# A nanobody against ribosome-binding factor A

The target is ribosome-binding factor A from a Deltaproteobacteria bacterium: MSKLRAKRVSDLIKEETARIIQKNIKDPRVGFTTVTGAEVSSDLRYAKIFYTVFGDESVREGTREGLKSAKPYIRRELAKIMSTKVVPHLTFVYDISIERGQRLEDLINRTTTDEND

The starting nanobody, our first lead, is: QVQLQESGGGLVQAGESLRLSCAASGGTSSLIVMGWFRQAPGKEREFVASILVSNGFTYAMDFVKGRFTISRDNSKNTLYLQMNSLKPEDTAVYYCAALKGPRWPAAVRSYDYWGQGTQVTVSS

Modelled complex:
């Protein structure tokens, strides 16, 4: 698969997965979720969906479980919009890069070192 | 155009409760998140709590956790903030806010629509 086609498929998966989570997932464990990226395997059989969640560790854990439970539904919704013969199986991967950036900025800008949640 | 109108503010004694309401009208079907913010005199507007419209997920900041409960009545397009065990530190103008896109729910700049605010004053 060419680099341009791989990027287009990954961008489509990223954008449509974000929309499905935002609009269609009814599981109350799923918190404020941002899809930050996607990577697709060369054979289109597997995709990693990178995400972050606003909240503490319990919110992140609940969201992880909710997204795991929603994989078959999300894959089915992706199948409706993908032009490929193969629709990838999904793995959700928490993206800690956003959280680290925010934490570092907080430490630089504050006089306290407390951390909660 | 979405319009938000707060009500339910007032003067109460420490330890008492208040329930704030926010009536939403206009194109409300596009809303993703609704939330409450507050602004104390001389302070910046700060996030209090939010709710996801799609699934009812809620989040509240630690300084109000266990005391404040956010909820929404879908049939009336009304957001609520139940405030229990009020403290003088909770004195502020409380704002209802709403957003359409997948943005960070605690950031003031994320919100597309704001109400006019309702004053809550807690005396000791």
């Amino acid at each position: 698969m060419s680099k341009l086609r791989a990027k287009r498929v990954s961008d489509l998966i990223k954008e449509e997965t974000a929309r499905i989570i935002q609009k269609n997932i009814k599981d109350p464990r799923v918190g404020f979720t941002t899809v930050t990226g996607a990577e697709v395997s060369s054979d289109l059989r597997y995709a990693k969906i990178f995400y972050t969640v606003f909240g503490d560790e319990s919110v992140r854990e609940g969201t992880r479980e909710g997204l795991k439970s929603a994989k078959p539904y999300i894959r089915r919704e992706l199948a409706k919009i993908m032009s490929t013969k193969v629709v990838p199986h999904l793995t959700f991967v928490y993206d800690i890069s956003i959280e680290r950036g925010q934490r570092l900025e907080d430490l630089i800008n504050r006089t306290t070192t407390d951390e909660n949640d | 155009q979405v319009q938000l109108q707060e009500s339910g503010g007032g003067l109460v004694q420490a330890g008492e409760s208040l329930r704030l309401s926010c009536a939403a009208s206009g194109g409300t079907s596009s809303l993703i998140v609704m939330g409450w913010f507050r602004q104390a005199p001389g302070k910046e507007r700060e996030f209090v709590a939010s709710i996801l419209v799609s699934n009812g997920f809620t989040y509240a900041m630690d300084f109000v956790k266990g005391r404040f409960t956010i909820s929404r009545d879908n049939s009336k397009n009304t957001l609520y903030l139940q405030m229990n065990s009020l403290k003088p530190e909770d004195t502020a103008v409380y704002y209802c806010a709403a957003l359409k896109g997948p943005r960070w729910p605690a950031a003031v700049r994320s919100y597309d629509y704001w109400g006019q605010g309702t004053q809550v004053t807690v005396s000791s």

The site runs from the target's helix at Gln22 and Lys23, through a loop containing Phe32, to nearby Phe54 and Val59. Both chains are numbered sequentially, without antibody numbering, and every change is to the binder. All structures, gains, losses and ties here are computed, not measured.

## Around the target's Phe32

What happens with alanine in place of Ser29, lysine in place of Val33 and tyrosine in place of Ala106?

Result: Predicted binding is far weaker, with no reliable pose. In the lead, Ser29 grazes the target's Lys23, while Val33 and Ala106 rest against its Phe32 and Phe54, respectively. Larger side chains may crowd these rings.

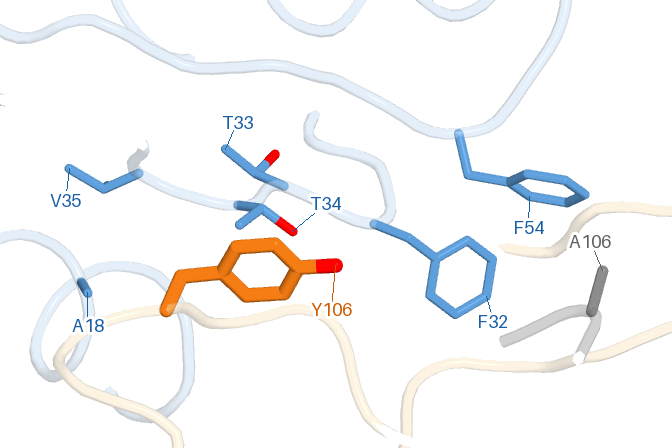
Tyrosine in place of Ala106 near the target's Phe32 and Phe54, with the old side chain gray, the new one orange and target residues blue. Throughout, dashed lines are the polar contacts of just the one model drawn; the text counts only contacts that most of the models share.

How about asparagine in place of Ser50 and arginine in place of Lys100?

Result: The mutant is much less likely to bind, by the model, and its placement is uncertain. Ser50 sits against the target's Phe32, where an amide may not fit, though the change at Lys100, which only brushes the target's Gln22, could also contribute.

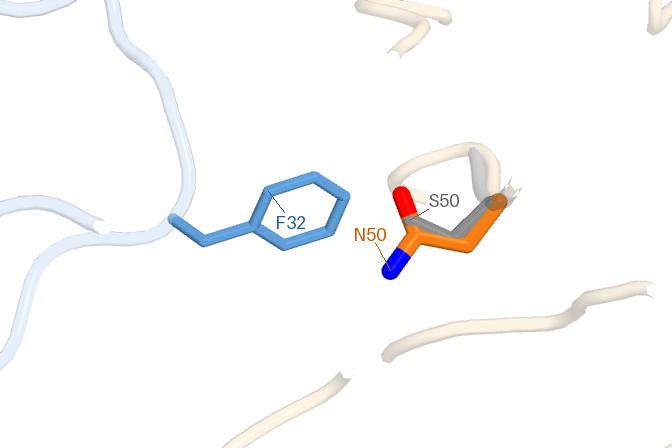
Asparagine in place of Ser50, with the target's Phe32.

Can CDR2 take phenylalanine in place of Leu52 and leucine in place of Asn55?

Result: The modelled interaction gets far weaker, and no convincing complex emerges. Leu52 lies against the target's Gly31 and Phe32. Asn55 hydrogen-bonds to the target's backbone at Asp27 and Val30, which a leucine side chain cannot do.

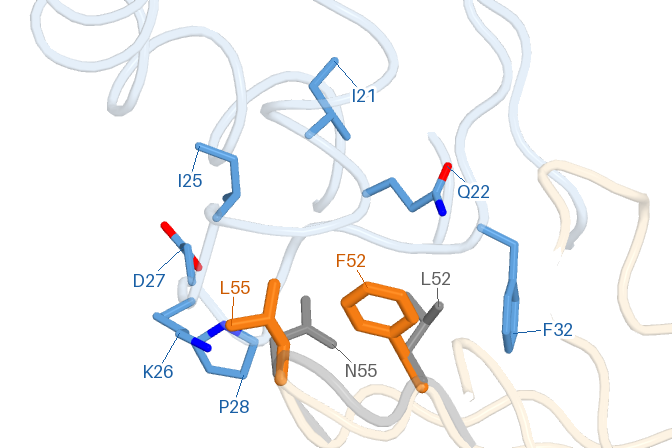
Phenylalanine and leucine in place of Leu52 and Asn55, by the target's Ile25 to Pro28 and Phe32.

What about alanine in place of Val33 and glutamate in place of Lys100?

Result: Predicted binding is about the same, so the lead stays. Ala33 still meets the target's Phe32, suggesting that a small side chain suffices. Glu100 finds no lasting partner, and the binder's Pro102 leaves the target's Gln22.

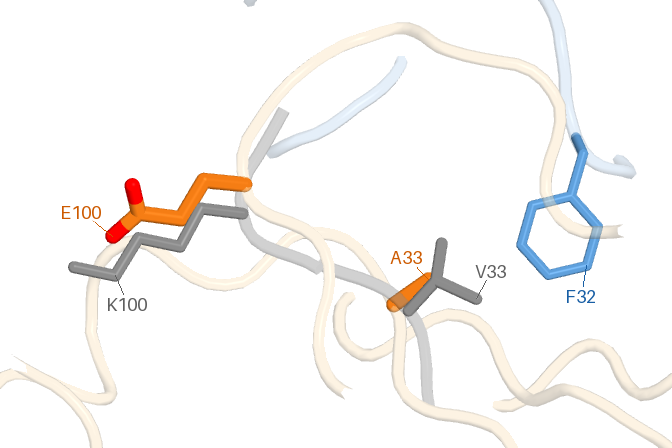
Alanine and glutamate in place of Val33 and Lys100, with the target's Phe32.

## CDR3 and the target's strand

What follows from threonine in place of Ser30 and leucine in place of Arg103?

Result: This is expected to be a stronger binder and becomes the current lead. Thr30 skims the target's Lys23, as serine does. Arg103 has no steady contact, whereas Leu103 lightly touches the target's Phe32 and Thr34. A nonpolar group may suit that surface, but such faint contacts explain little.

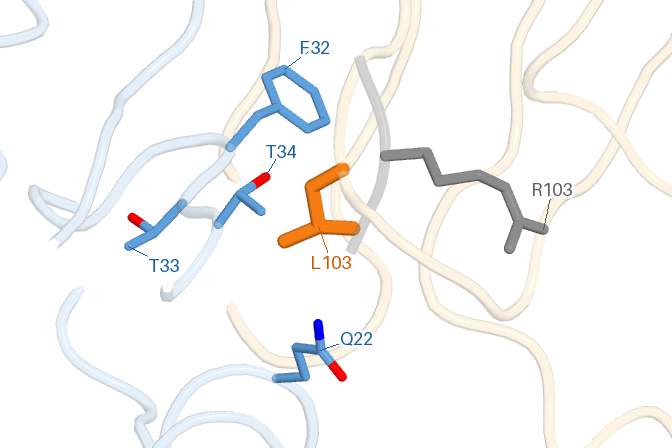
Leucine in place of Arg103, by the target's Phe32, Thr33 and Thr34.

How does this lead fare with valine in place of Tyr59, isoleucine in place of Leu103 and serine in place of Arg109?

Result: The combination is computed to be highly unfavorable, leaving the pose unresolved. Tyr59 covers the target's Phe54, Gly55 and Val59, a span valine probably cannot match. The other two replaced residues make only glancing contact.

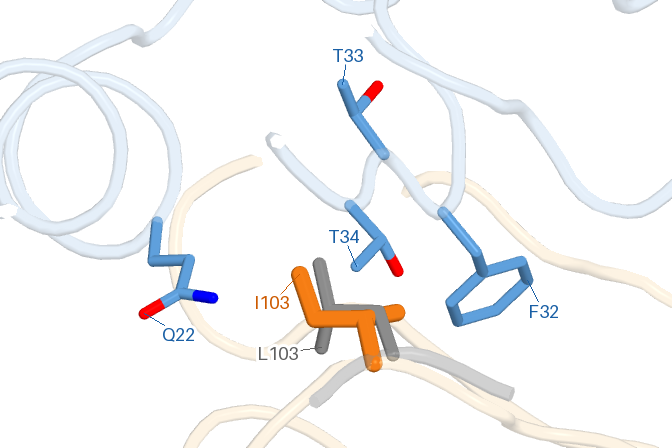
Isoleucine in place of Leu103, by the target's Gln22, Phe32 and Thr34.

And leucine in place of Phe57, again with isoleucine in place of Leu103?

Result: Predicted binding is much weaker, without a dependable pose. Phe57 lies across the target's Val30, Gly31, Phe32 and Val59, and leucine lacks its broad, flat face. Isoleucine's effect cannot be separated out.

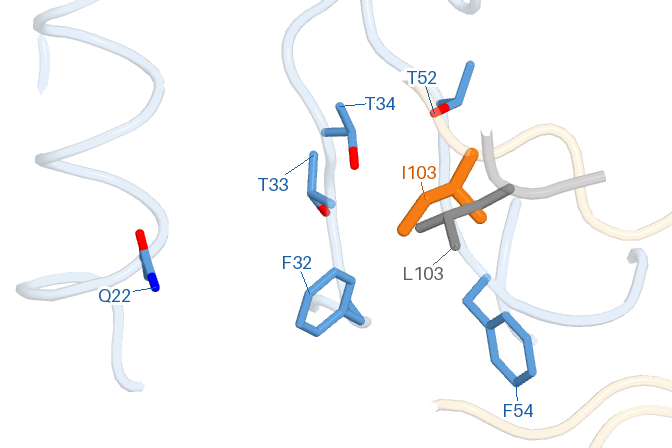
Isoleucine in place of Leu103, with the target's Phe32, Thr34 and Phe54.

What if proline goes in place of both Ile51 and Phe57, with valine in place of Leu103?

Result: The model finds binding far less likely and settles on no pose. Ile51 only grazes the target's Phe32, but prolines remove backbone hydrogen-bond donors and may distort CDR2. The ring of Phe57 is gone too.

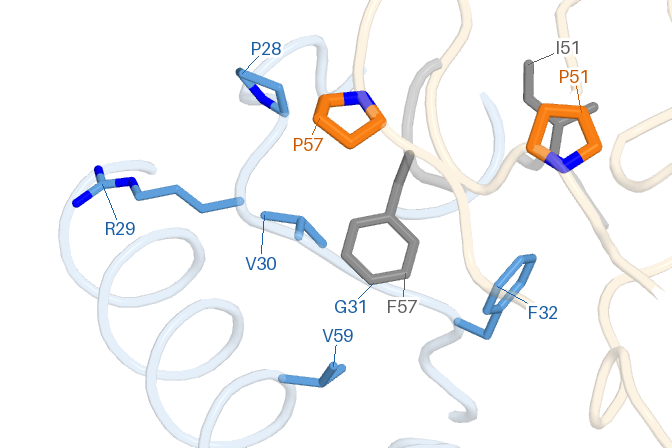
Prolines in place of Ile51 and Phe57, by the target's Pro28 to Phe32 and Val59.

## CDR2 and the target's loop

Consider leucine in place of Val33, phenylalanine in place of Leu52 and threonine in place of Leu103: what happens?

Result: A far weaker binder is expected, with no trustworthy pose. Val33 and Leu52 both press on the target's Phe32, so enlarging both may overfill the space around it.

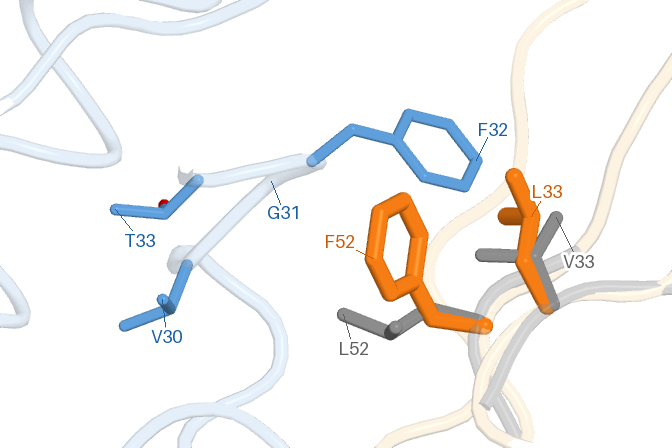
Leucine and phenylalanine in place of Val33 and Leu52, by the target's Val30 to Thr33.

What comes of arginine in place of Asn55 and tyrosine in place of Trp104?

Result: The modelled interaction weakens sharply, and the docking is uncertain. Trp104 contacts the target's Phe54, as tyrosine plausibly could. Arginine can donate hydrogen bonds, but may be too long to reproduce those of Asn55 with the target's loop.

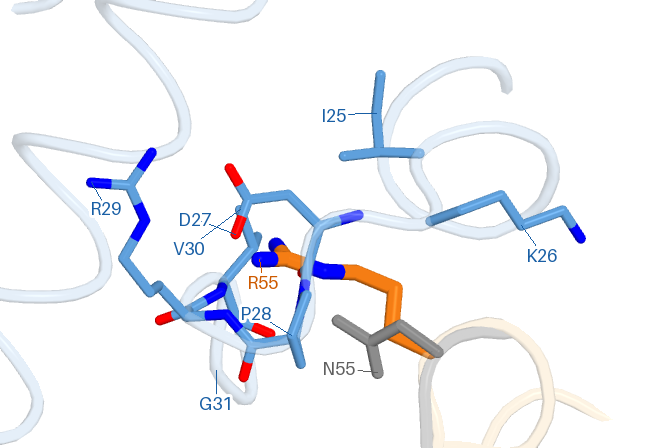
Arginine in place of Asn55, along the target's Ile25 to Gly31.

How about isoleucine in place of Ser29, proline in place of Ile51 and tyrosine in place of Leu103?

Result: These changes are computed to be very unfavorable, yielding no clear pose. All three original residues touch the target only lightly, so lost contacts explain little. Proline may again disturb the backbone.

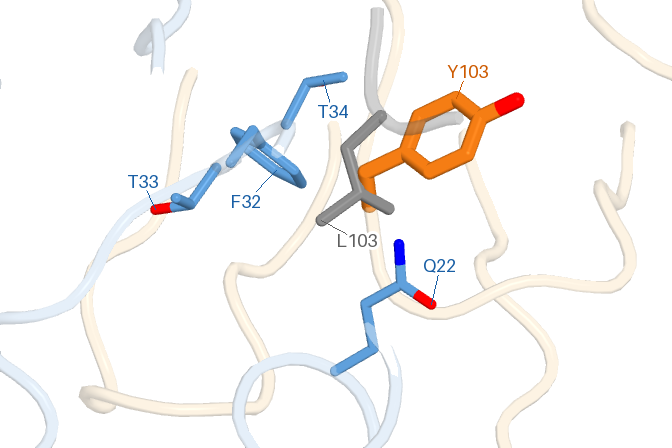
Tyrosine in place of Leu103, by the target's Gln22 and Phe32 to Thr34.

What about arginine in place of Leu52, alanine in place of Ser54 and asparagine in place of Trp104?

Result: Predicted binding is far stronger, making this the current lead. Arg52 keeps leucine's contact with the target's Phe32 and adds hydrogen bonds to its backbone at Ile21 and Ile25. A flexible chain with a polar tip may serve both surfaces as phenylalanine cannot, though no change is tested alone.

Ala54 gives up serine's hydrogen bonds to the target's Gln22 and Lys26, and Asn104 still meets the target's Phe54. The binder's Phe47 and Asn55 lose their packing with the target's Phe54 and Asp27, respectively.

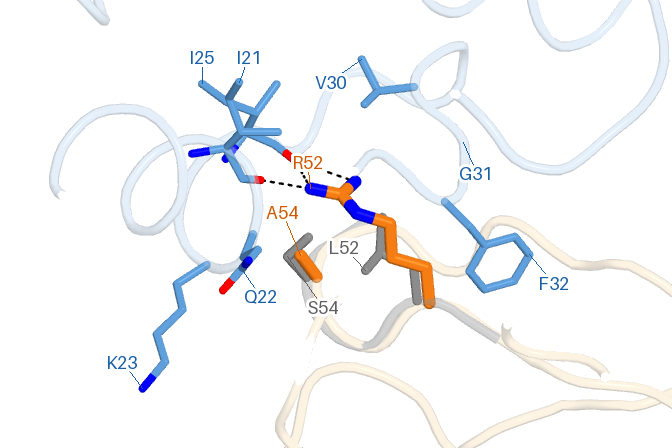
Arginine and alanine in place of Leu52 and Ser54, by the target's Ile21, Gln22, Ile25 and Phe32.

## Along the target's helix

What do leucine in place of Ile51 and lysine in place of Gly101 do?

Result: The modelled interaction gets stronger, and this mutant takes over as the current lead. Position 51 still just brushes the target's Phe32, and position 101 still lacks a steady partner. The benefit may be indirect: the binder's Leu31 gains a backbone hydrogen bond to the target's Lys23, and Arg52 now rests on the target's Val30.

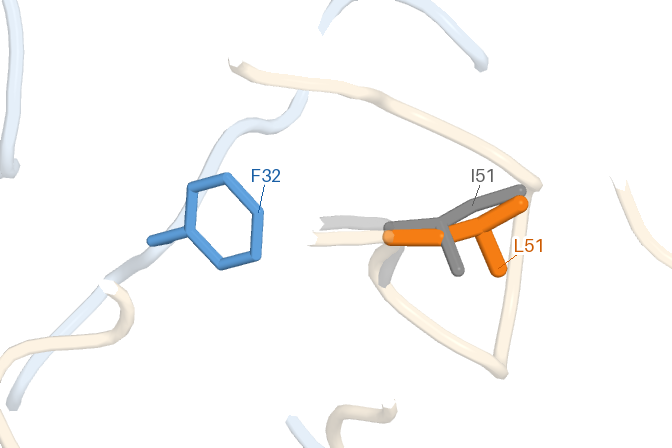
Leucine in place of Ile51, with the target's Phe32.

What happens with serine in place of Thr30 and leucine in place of Pro102?

Result: Predicted binding is essentially unchanged, and the lead stands. Pro102 packs and backbone-bonds with the target's Thr34, while Leu102 instead backbone-bonds to its Gln22 and contacts its Gln22, Phe32 and Thr33. Binder residues 29 to 31 lose their backbone bonds to the target's Lys23, but Phe47 regains the target's Phe54. Gains and losses seem to cancel.

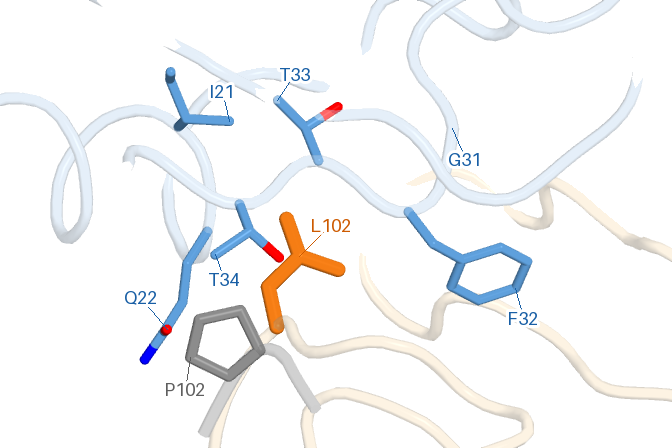
Leucine in place of Pro102, among the target's Gln22 and Phe32 to Thr34.

And valine in place of Ile32, again with leucine in place of Pro102?

Result: The pair is computed to be about neutral and is not kept. The shorter Val32 holds the target's Gln22 but no longer reaches its Lys23. Leu102 makes the same contacts as before, and Ser29 and Leu31 again lose their backbone bonds, suggesting that the shared leucine drives the rearrangement.

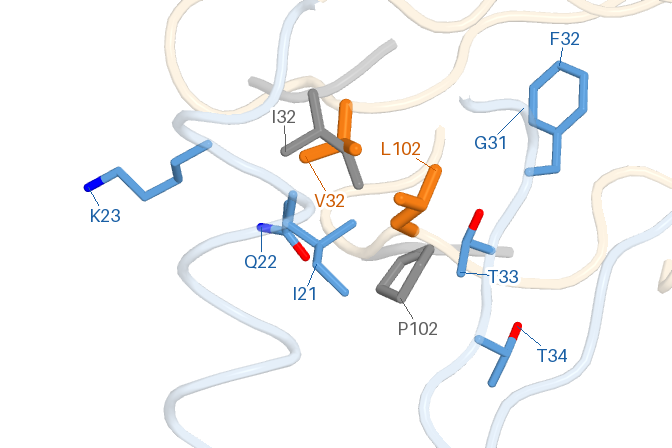
Leucine and valine in place of Pro102 and Ile32, by the target's Gln22, Lys23 and Phe32.

## The whole interface

The best design carries Thr30, Leu51, Arg52, Ala54, Lys101, Leu103 and Asn104, and is expected to bind far more strongly than the start: QVQLQESGGGLVQAGESLRLSCAASGGTSTLIVMGWFRQAPGKEREFVASLRVANGFTYAMDFVKGRFTISRDNSKNTLYLQMNSLKPEDTAVYYCAALKKPLNPAAVRSYDYWGQGTQVTVSS

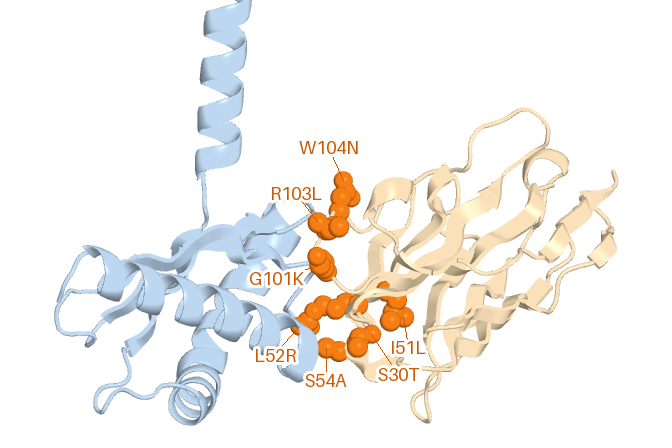
The final complex, with the target pale blue, the binder pale orange and changed side chains as orange spheres.

The predictions favor surrounding the target's Phe32 with small residues at binder positions 33 and 50, an aromatic at 57 and leucine at 103. The target's Phe54 is covered by Tyr59, Pro105, Ala106 and position 104, which need not be aromatic. The target's exposed backbone suits well-placed hydrogen-bond donors, Arg52 and Asn55, while CDR1's backbone engages the target's Lys23. Position 102 accepts proline or leucine.

The predictions argue against prolines at 51 or 57, phenylalanine at 52, extra bulk at 33, 50 or 106, and replacing Asn55, Phe57 or Tyr59. These warnings all come from combined changes, so each remains an inference.